Student: The target is translation initiation factor IF-2 subunit alpha, from Thermoprotei.

Target sequence: MVLRRKKIPDVGDLVVATVMKIFDYGAYVKLDEYKDLEAYLPWSEITTRHFKDIREVLRENQKIVAKVIRVDRKKSPPAIDISSKRVRPEEQRNKIIEWKRLQKAHNILELLAQKTGKSIEEIYNEVGWKLEDKYMEIMRGLEEIAMRGVEAALEAGIRKDLAEPLFEIVKKHVEIKKVSITGILSLKTASPDGINRIKEILSTIYQTAIEQLKNEGGKVSIYSVGAPRYRIELEGYEYKTLEKALSISLSKGQEKAMKLQVEFSFERK

Starting minibinder sequence: SAEEVIEFFVFNLPFLKAMAEVFEDPDDLLDDDIFDDFGFSDYFDEEEFEEIMDALKSGDIDEDEFEELLEELLERR

Co-folded model of the target and the binder:
Amino acid sequence: MVLRRKKIPDVGDLVVATVMKIFDYGAYVKLDEYKDLEAYLPWSEITTRHFKDIREVLRENQKIVAKVIRVDRKKSPPAIDISSKRVRPEEQRNKIIEWKRLQKAHNILELLAQKTGKSIEEIYNEVGWKLEDKYMEIMRGLEEIAMRGVEAALEAGIRKDLAEPLFEIVKKHVEIKKVSITGILSLKTASPDGINRIKEILSTIYQTAIEQLKNEGGKVSIYSVGAPRYRIELEGYEYKTLEKALSISLSKGQEKAMKLQVEFSFERK
Amino acid sequence: SAEEVIEFFVFNLPFLKAMAEVFEDPDDLLDDDIFDDFGFSDYFDEEEFEEIMDALKSGDIDEDEFEELLEELLERR
Repeated sequence: MVLRRKKIPDVGDLVVATVMKIFDYGAYVKLDEYKDLEAYLPWSEITTRHFKDIREVLRENQKIVAKVIRVDRKKSPPAIDISSKRVRPEEQRNKIIEWKRLQKAHNILELLAQKTGKSIEEIYNEVGWKLEDKYMEIMRGLEEIAMRGVEAALEAGIRKDLAEPLFEIVKKHVEIKKVSITGILSLKTASPDGINRIKEILSTIYQTAIEQLKNEGGKVSIYSVGAPRYRIELEGYEYKTLEKALSISLSKGQEKAMKLQVEFSFERK
Repeated sequence: SAEEVIEFFVFNLPFLKAMAEVFEDPDDLLDDDIFDDFGFSDYFDEEEFEEIMDALKSGDIDEDEFEELLEELLERR
């Protein structure tokens, strides 16, 4: 079970909930992100669509994304009402992503707890929430450790005796997400030696891009998609770095194309 | 019943589309368990789910098209 730093959600928060019991007038749910918290989903808050029976749109043990609409903190446990109909499609997508990333992070922290003999609560205090403070999201912090090693953990204030075993776990279990950008070069010339001129321009673009990305270990790919069109693909870890590399490469390529009297254009995909 | 399954999936089409988009994220922890977690996996086999996932990933499917797809999958049985 994931642990939130906040023990009770606030009105307006998005939550993941498991349907426990369905009644004619609503559903009783468990809040998956909050220990020992239940909530109520009234009939009128399920969906904007017309339905005759709640069992047409909900079933027991189903998880849903919902928005908290009421919290009565004077009760023990607090009385909480939720709404699935008030969740916008973008909010739903973003919450699913957040929740899945939190679960992946939790599984890594559980492995660390087992490896170090510490409780999961201690690992959240000493590792998870320190990563959240430094990197804004626990899973993002784990990705930083995968990319930069133990130093990323130490920068978040994690003790060395936890940072080293954490890195060993992260190396095995965190796949670093790669990003890519793609564009189409158009290189046209009526010159008799046009093929050689085009090769020279493409080589300049390729070598410039490789040099710009070597510290990141990025990949560059240029290939014909049918004359006069050539596809360029850059792959790395950050769009900002790829955009800069592409910009510098195109500038060098355009300069070379001008000297060789080759028509040059570029379309970003 | 087959009718109940179709109604359940069609009413949840916007949610299912959102789930399918999450699957396309390379860093997403989404695997075959995400539909099980949200209560949709018990109704179709793996091959049938691949067809459903492909249709949802297109982003173009409407309720009528989705209903027809689900009807077709259940008729193959």

Tutor: Every structure and every change in binding discussed here is predicted by computation, not measured.

Student: How does M19->L/D27->E compare with the starting binder in affinity?

Tutor: Its predicted affinity is about the same, so the start remains the parent sequence. In the binder's first helix, M19 rests against target I96, which leucine only grazes. In the second helix, D27 lies near the like charge of target E143 and hydrogen-bonds to the backbone of target K177; E27 does neither. Gains elsewhere, including a hydrogen bond from binder N12 to target Q62, may offset the losses.

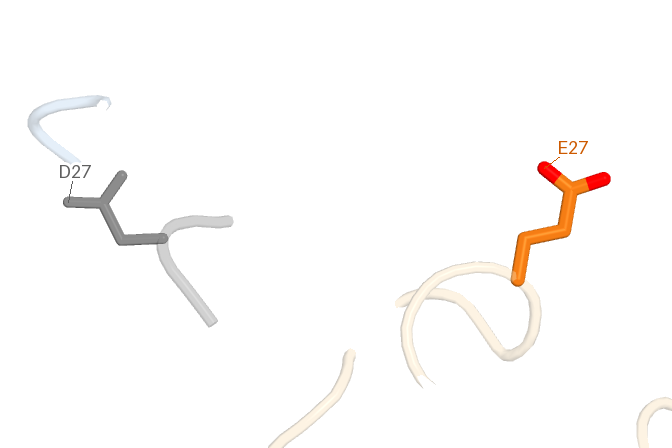
D27->E, with the old binder laid onto the new pose, the old side chain gray and the new one orange; target residues, blue in close-ups, are too distant to appear here. Here and below, any dashes link polar atoms that lie close in one sampled model; a bond that most other predictions lack is treated as absent in the text.

Student: Does binding get worse or better with N12->Q/D28->G/D37->L?

Tutor: Worse, by prediction. Binder N12 and D28 only brush the target, but D37, in the third helix, lies against target K63, and their backbones share a hydrogen bond. The variant cannot be placed reliably, so contacts cannot identify the mutation responsible.

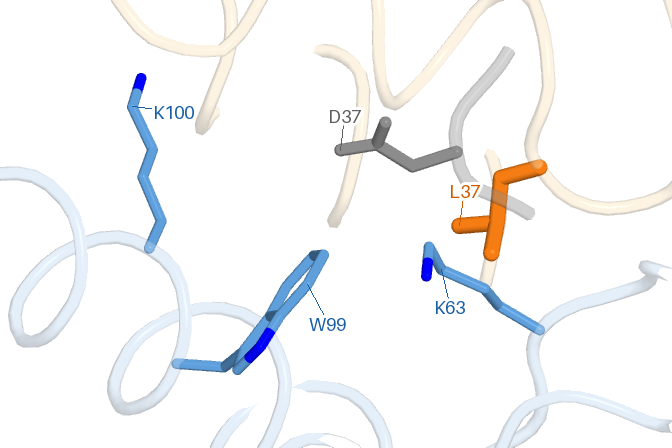
D37->L, with target K63, W99 and K100.

Student: True or false: E21->Q/G39->D would cost the binder some binding.

Tutor: False; predicted binding is retained, and the parent sequence stays. Neutral glutamine gives up the salt bridge from binder E21 to target R93, and loop position 39 loses a faint touch on target Q62. The binder shifts, bringing its F11, F15 and F23 against target R59, K63 and K100 respectively, which may compensate.

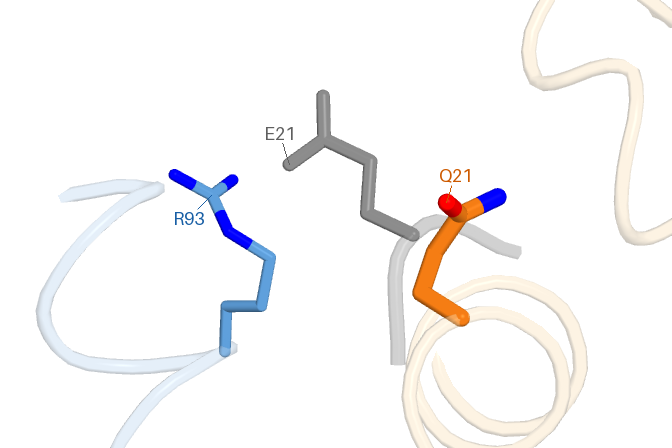
E21->Q, with target R93.

Student: How does D27->F/F38->E compare with the parent sequence?

Tutor: It falls short in predicted affinity. Binder F38, in the third helix, nestles against target K63, I64 and W99, and a charged glutamate probably suits that largely nonpolar surface poorly. However, binder D27, which bonds to the backbone of target K177, changes too, and there is no dependable structure to separate the effects.

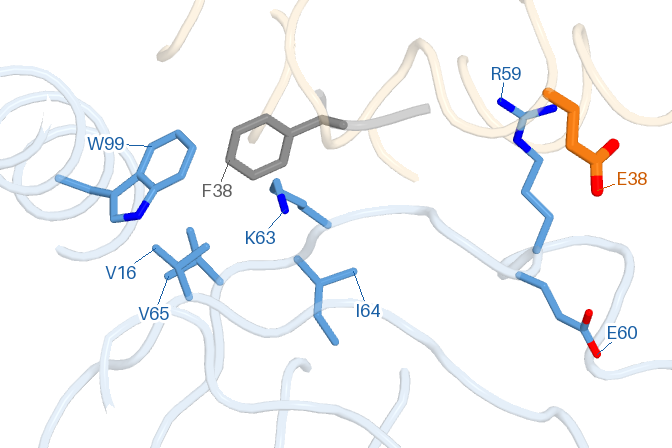
F38->E, with the variant laid onto the earlier design's pose, near target residues including V16, K63, I64, V65 and W99.

Student: Is binding worse or better with F8->Y/D28->E/I34->M?

Tutor: Better, the prediction says, and this becomes the parent sequence. Binder Y8 keeps the ring's packing against target V57, L58, R59 and Q62 and adds a hydrogen bond to Q62, as tyrosine's hydroxyl allows. In the third helix, flexible M34 reaches target K63 and W99, whereas isoleucine lay against target K100. Binder E28 has no lasting contact, but the pose shifts and binder D32 forms a salt bridge with that lysine. No mutation can be credited alone.

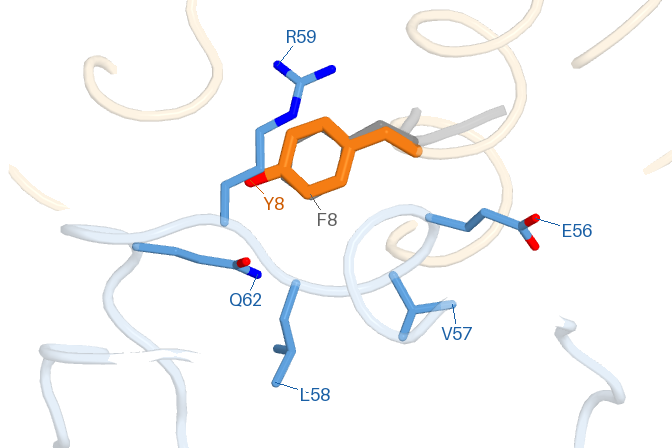
F8->Y, with target E56, V57, L58, R59 and Q62.

Student: True or false: E7->D/E21->I would weaken binding.

Tutor: True, and the predicted loss is large. Binder E7 only skims target E56, while E21 makes a salt bridge with target R93 that isoleucine cannot form. Yet the earlier step with E21->Q loses that bridge at no clear cost, so this is probably an incomplete explanation. The variant's own contacts are uncertain.

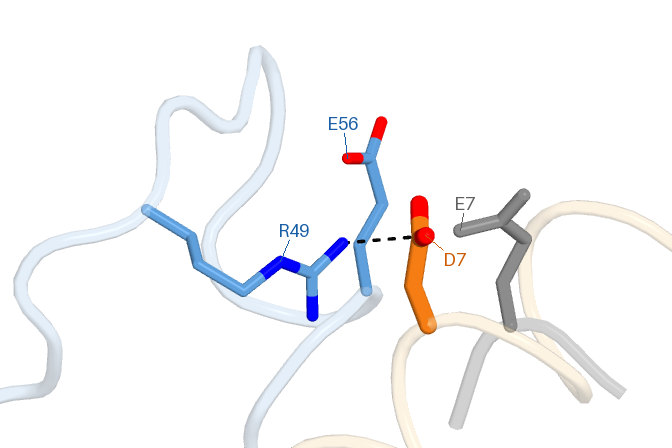
E7->D, with target R49 and E56.

Student: Where does E4->Q/V10->T stand against the parent sequence?

Tutor: Below it in modelled affinity. Both mutations lie in the first helix: position 4 has no stable target contact before or after, and threonine loses valine's light touch on target R49. The cost may be indirect, since packing is lost between binder Y8 and target V57, and between binder E21 and target R93.

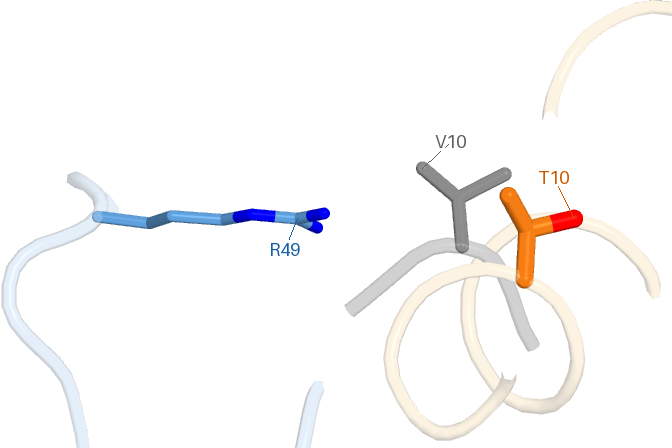
V10->T, with target R49.

Student: Does F11->N/M19->F/F38->W make binding worse or better?

Tutor: Better, as computed, and all three mutations carry forward. Binder N11 still lies against target R49 and V57, but now hydrogen-bonds to R49 and the backbone of target E56, which an amide can do and a phenyl ring cannot. Binder F19 keeps methionine's place on target I96. Binder F38 has only glancing contacts in the parent sequence, whereas the larger W38, in a shifted pose, spreads over target V16, K63, V65 and W99. The polar bonds and the broader packing may both contribute.

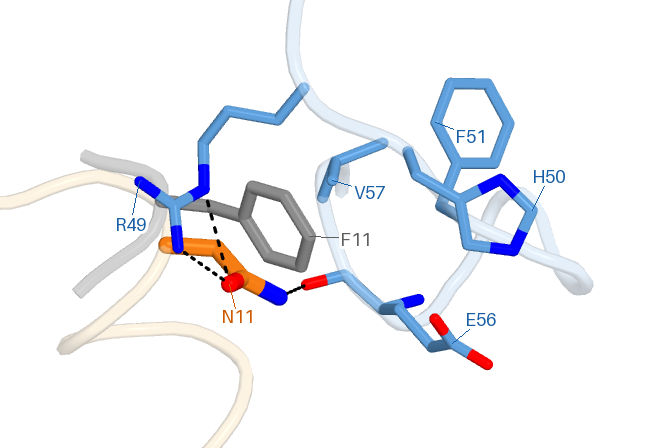
F11->N, with target R49, H50, F51, E56 and V57.

Student: True or false: L30->F/D32->S would sacrifice some binding.

Tutor: False; it gains predicted binding and becomes the parent sequence. The contacts do not explain why. Binder position 30, in the second helix, has no persistent target partner either way, and serine at loop position 32 drops a marginal contact with target K104. Binder D37 even loses a salt bridge with target K63.

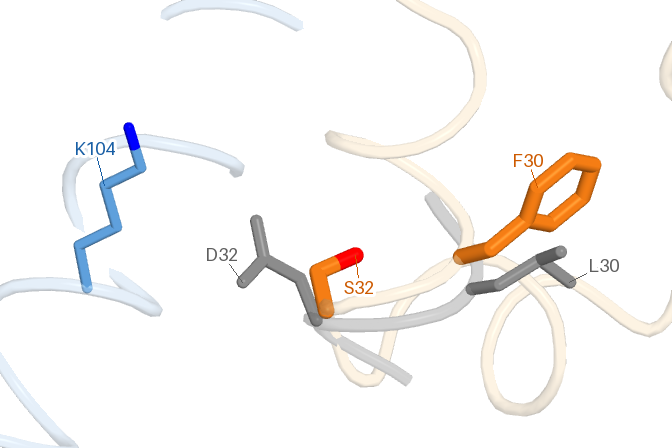
L30->F/D32->S, with target K104.

Student: How does the affinity of E4->D/F23->E compare?

Tutor: It is predicted to fall far short of the parent sequence. The ring of binder F23, in a loop, lies against target K100. Glutamate might seem a natural partner for lysine, but E23 finds no steady contact, suggesting that this spot favors packing along lysine's hydrocarbon stem. Binder V22 also loses its backbone hydrogen bond to that lysine. Binder D4 gains one to target R59, though it may still share the blame.

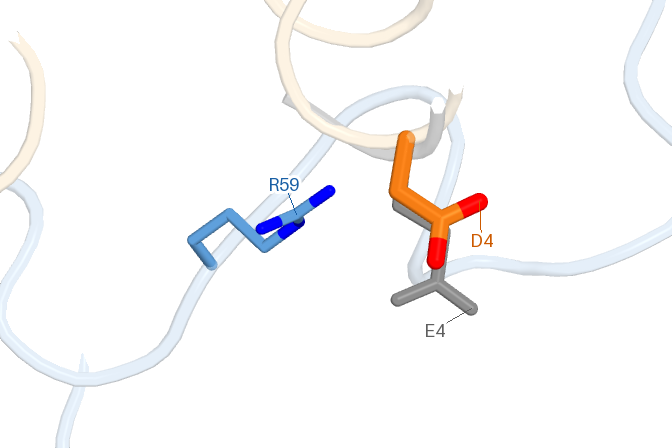
E4->D, with target R59.

Student: Is E4->D/M34->F worse or better for binding?

Tutor: Far worse, in the prediction. Binder M34 now fits against target W99 and K100, where a rigid ring may not settle as a flexible chain does. That is tentative, since the variant has no trustworthy placement. Also, E4->D, beside target R59, is common to this step and the previous one.

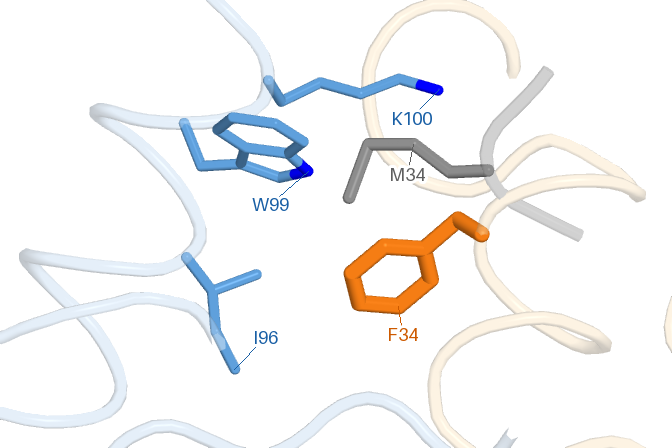
M34->F, with target I96, W99 and K100.

Student: True or false: Y8->F/N11->E would cost some binding.

Tutor: True; much of the predicted binding is lost. Binder F8 loses tyrosine's hydrogen bond to target Q62 and its packing on target V57 and L58. Binder E11 gains a salt bridge with target R49 but loses the bond to the backbone of target E56. Glutamate cannot donate a hydrogen bond as asparagine can, so charge pairing may be a poor trade here.

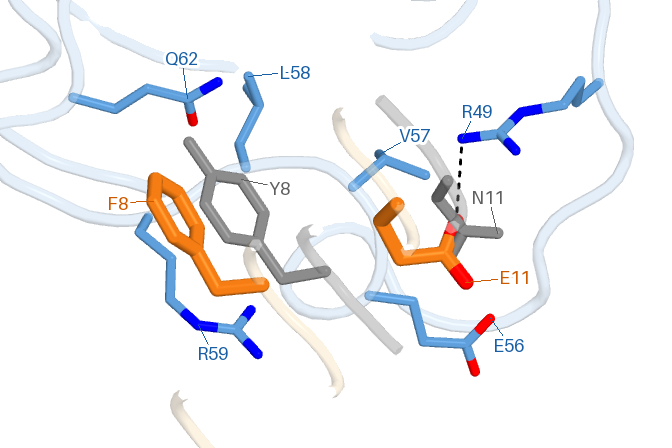
Y8->F/N11->E, with target R49, E56, V57, L58, R59 and Q62.

Student: How does Y8->K/E21->R/V22->K fare against the parent sequence?

Tutor: Its expected affinity is far lower. In the parent sequence, Y8 lies against target R59 and its neighbors, E21 pairs with target R93, and V22 sits on target I96, I97 and K100. Each mutation would bring positive charge near a positive target residue. Repulsion and lost packing are plausible, though no reliable pose confirms them.

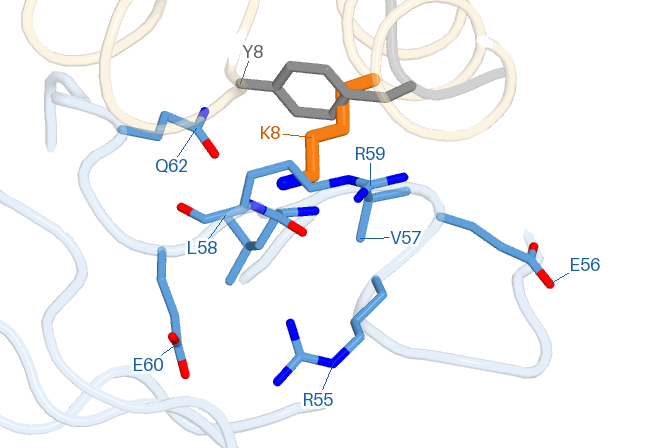
Y8->K, with the variant laid onto the earlier design's pose, near target residues including V57, L58, R59 and Q62.

Student: Does binding worsen or improve with W38->F/M53->F/I61->V?

Tutor: It is predicted to worsen sharply. The smaller ring at binder position 38 keeps target K63 and W99 but no longer reaches target V16, I64 or V65. Binder positions 53 and 61 have no sustained target contact before or after, so lost nonpolar coverage is the likeliest cause, although effects within the binder remain possible.

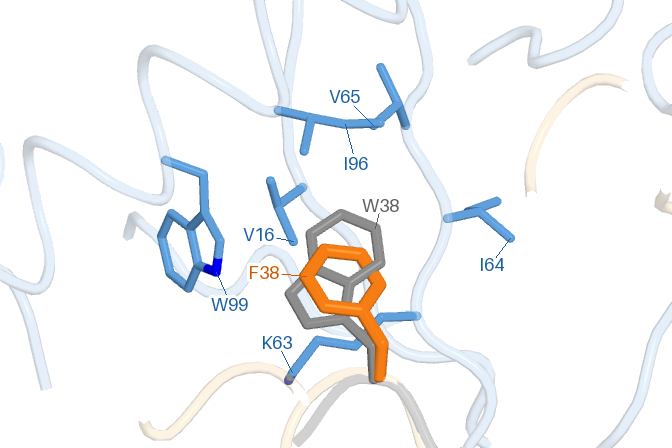
W38->F, with target V16, K63, I64, V65, I96 and W99.

Student: True or false: N11->F/E21->Q would reduce binding.

Tutor: True, modelled binding drops. Binder F11 lies against target T47, R49 and V57 and has a backbone hydrogen bond with R49, but lacks asparagine's bond to the backbone of target E56. Binder Q21 gives up the salt bridge with target R93. Either loss of polar pairing could matter.

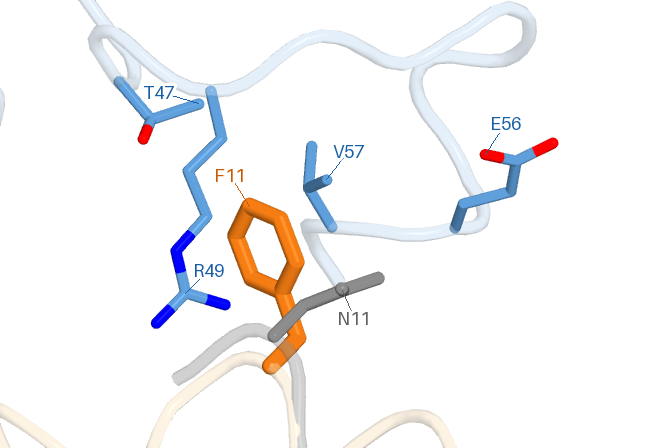
N11->F, with target T47, R49, E56 and V57.

Student: How does Y8->F/F19->L compare in affinity?

Tutor: It trails the parent sequence in the prediction. Binder F8 keeps the same packing partners this time but again lacks the hydrogen bond to target Q62, which supports a role for the hydroxyl. Binder L19 still meets target I96, though its smaller surface may also count, and binder N11 loses its packing on target R49.

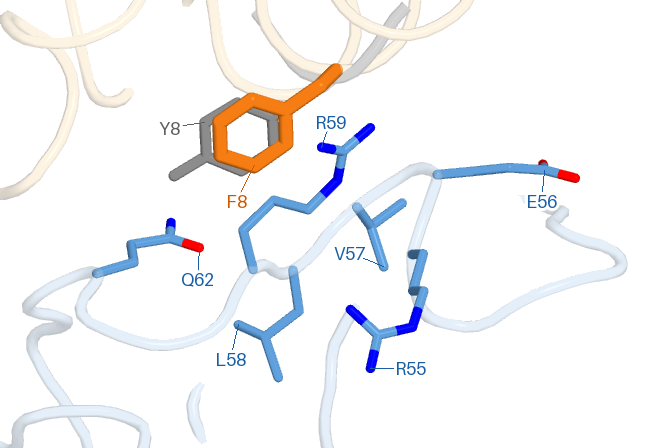
Y8->F, with target R55, E56, V57, L58, R59 and Q62.

Student: Does binding get worse or better with A18->D/M53->F?

Tutor: Better, by prediction, and both mutations are kept. In the first helix, A18 touches only target Q92. Aspartate fits against target P89, Q92 and R93, hydrogen-bonding to the glutamine and forming a salt bridge with the arginine, which binder E21 also holds. Position 53, in the binder's fourth helix, still has no regular target contact, so D18 is the likelier contributor, though it is not tested alone.

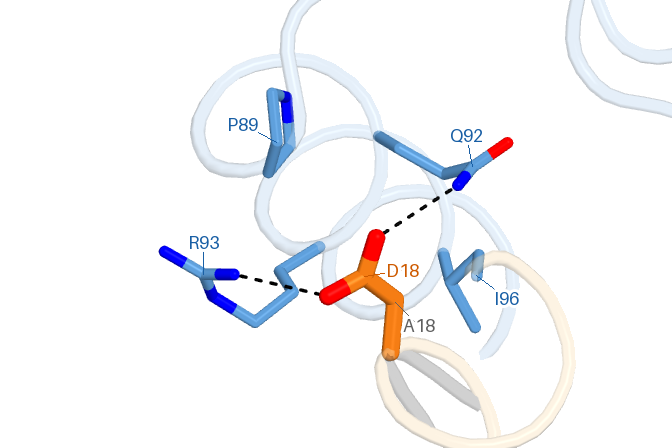
A18->D, with target P89, Q92, R93 and I96.

Student: Which design comes out best overall?

Tutor: The one from that step, with far better predicted binding than the start and a confidently modelled interface. It carries F8->Y/F11->N/A18->D/M19->F/D28->E/L30->F/D32->S/I34->M/F38->W/M53->F.

Final sequence: SAEEVIEYFVNNLPFLKDFAEVFEDPDELFDSDMFDDWGFSDYFDEEEFEEIFDALKSGDIDEDEFEELLEELLERR

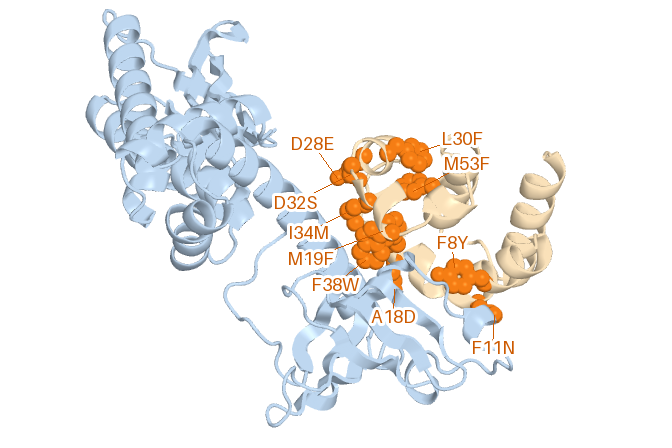
The whole final complex, with the target pale blue, the binder pale orange and side chains that differ from the start as orange spheres.

Student: What does this target want from a binder?

Tutor: The predictions favor a first helix that combines packing with well-placed polar groups: binder Y8 against target V57 to R59 and bonded to target Q62, binder N11 bonded to target R49 and the E56 backbone, and acidic binder D18 and E21 around target R93. Binder E28 and E63 add salt bridges to target K100 and R49 respectively.

They also favor nonpolar cover for the target's helix, with binder F15, F19, V22 and F23 along target Q92, I96, I97 and K100. From the binder's third helix, flexible M34 meets target W99 and K100, and broad W38 spans target V16, K63, I64, V65 and W99.

They disfavor variants that shrink binder W38, remove the hydroxyl of Y8, replace N11 with glutamate or phenylalanine, put a ring at 34, place glutamate at 23 or 38, or bring positive charge to 8, 21 and 22. Because every step combines mutations, each of these preferences is an inference about its position.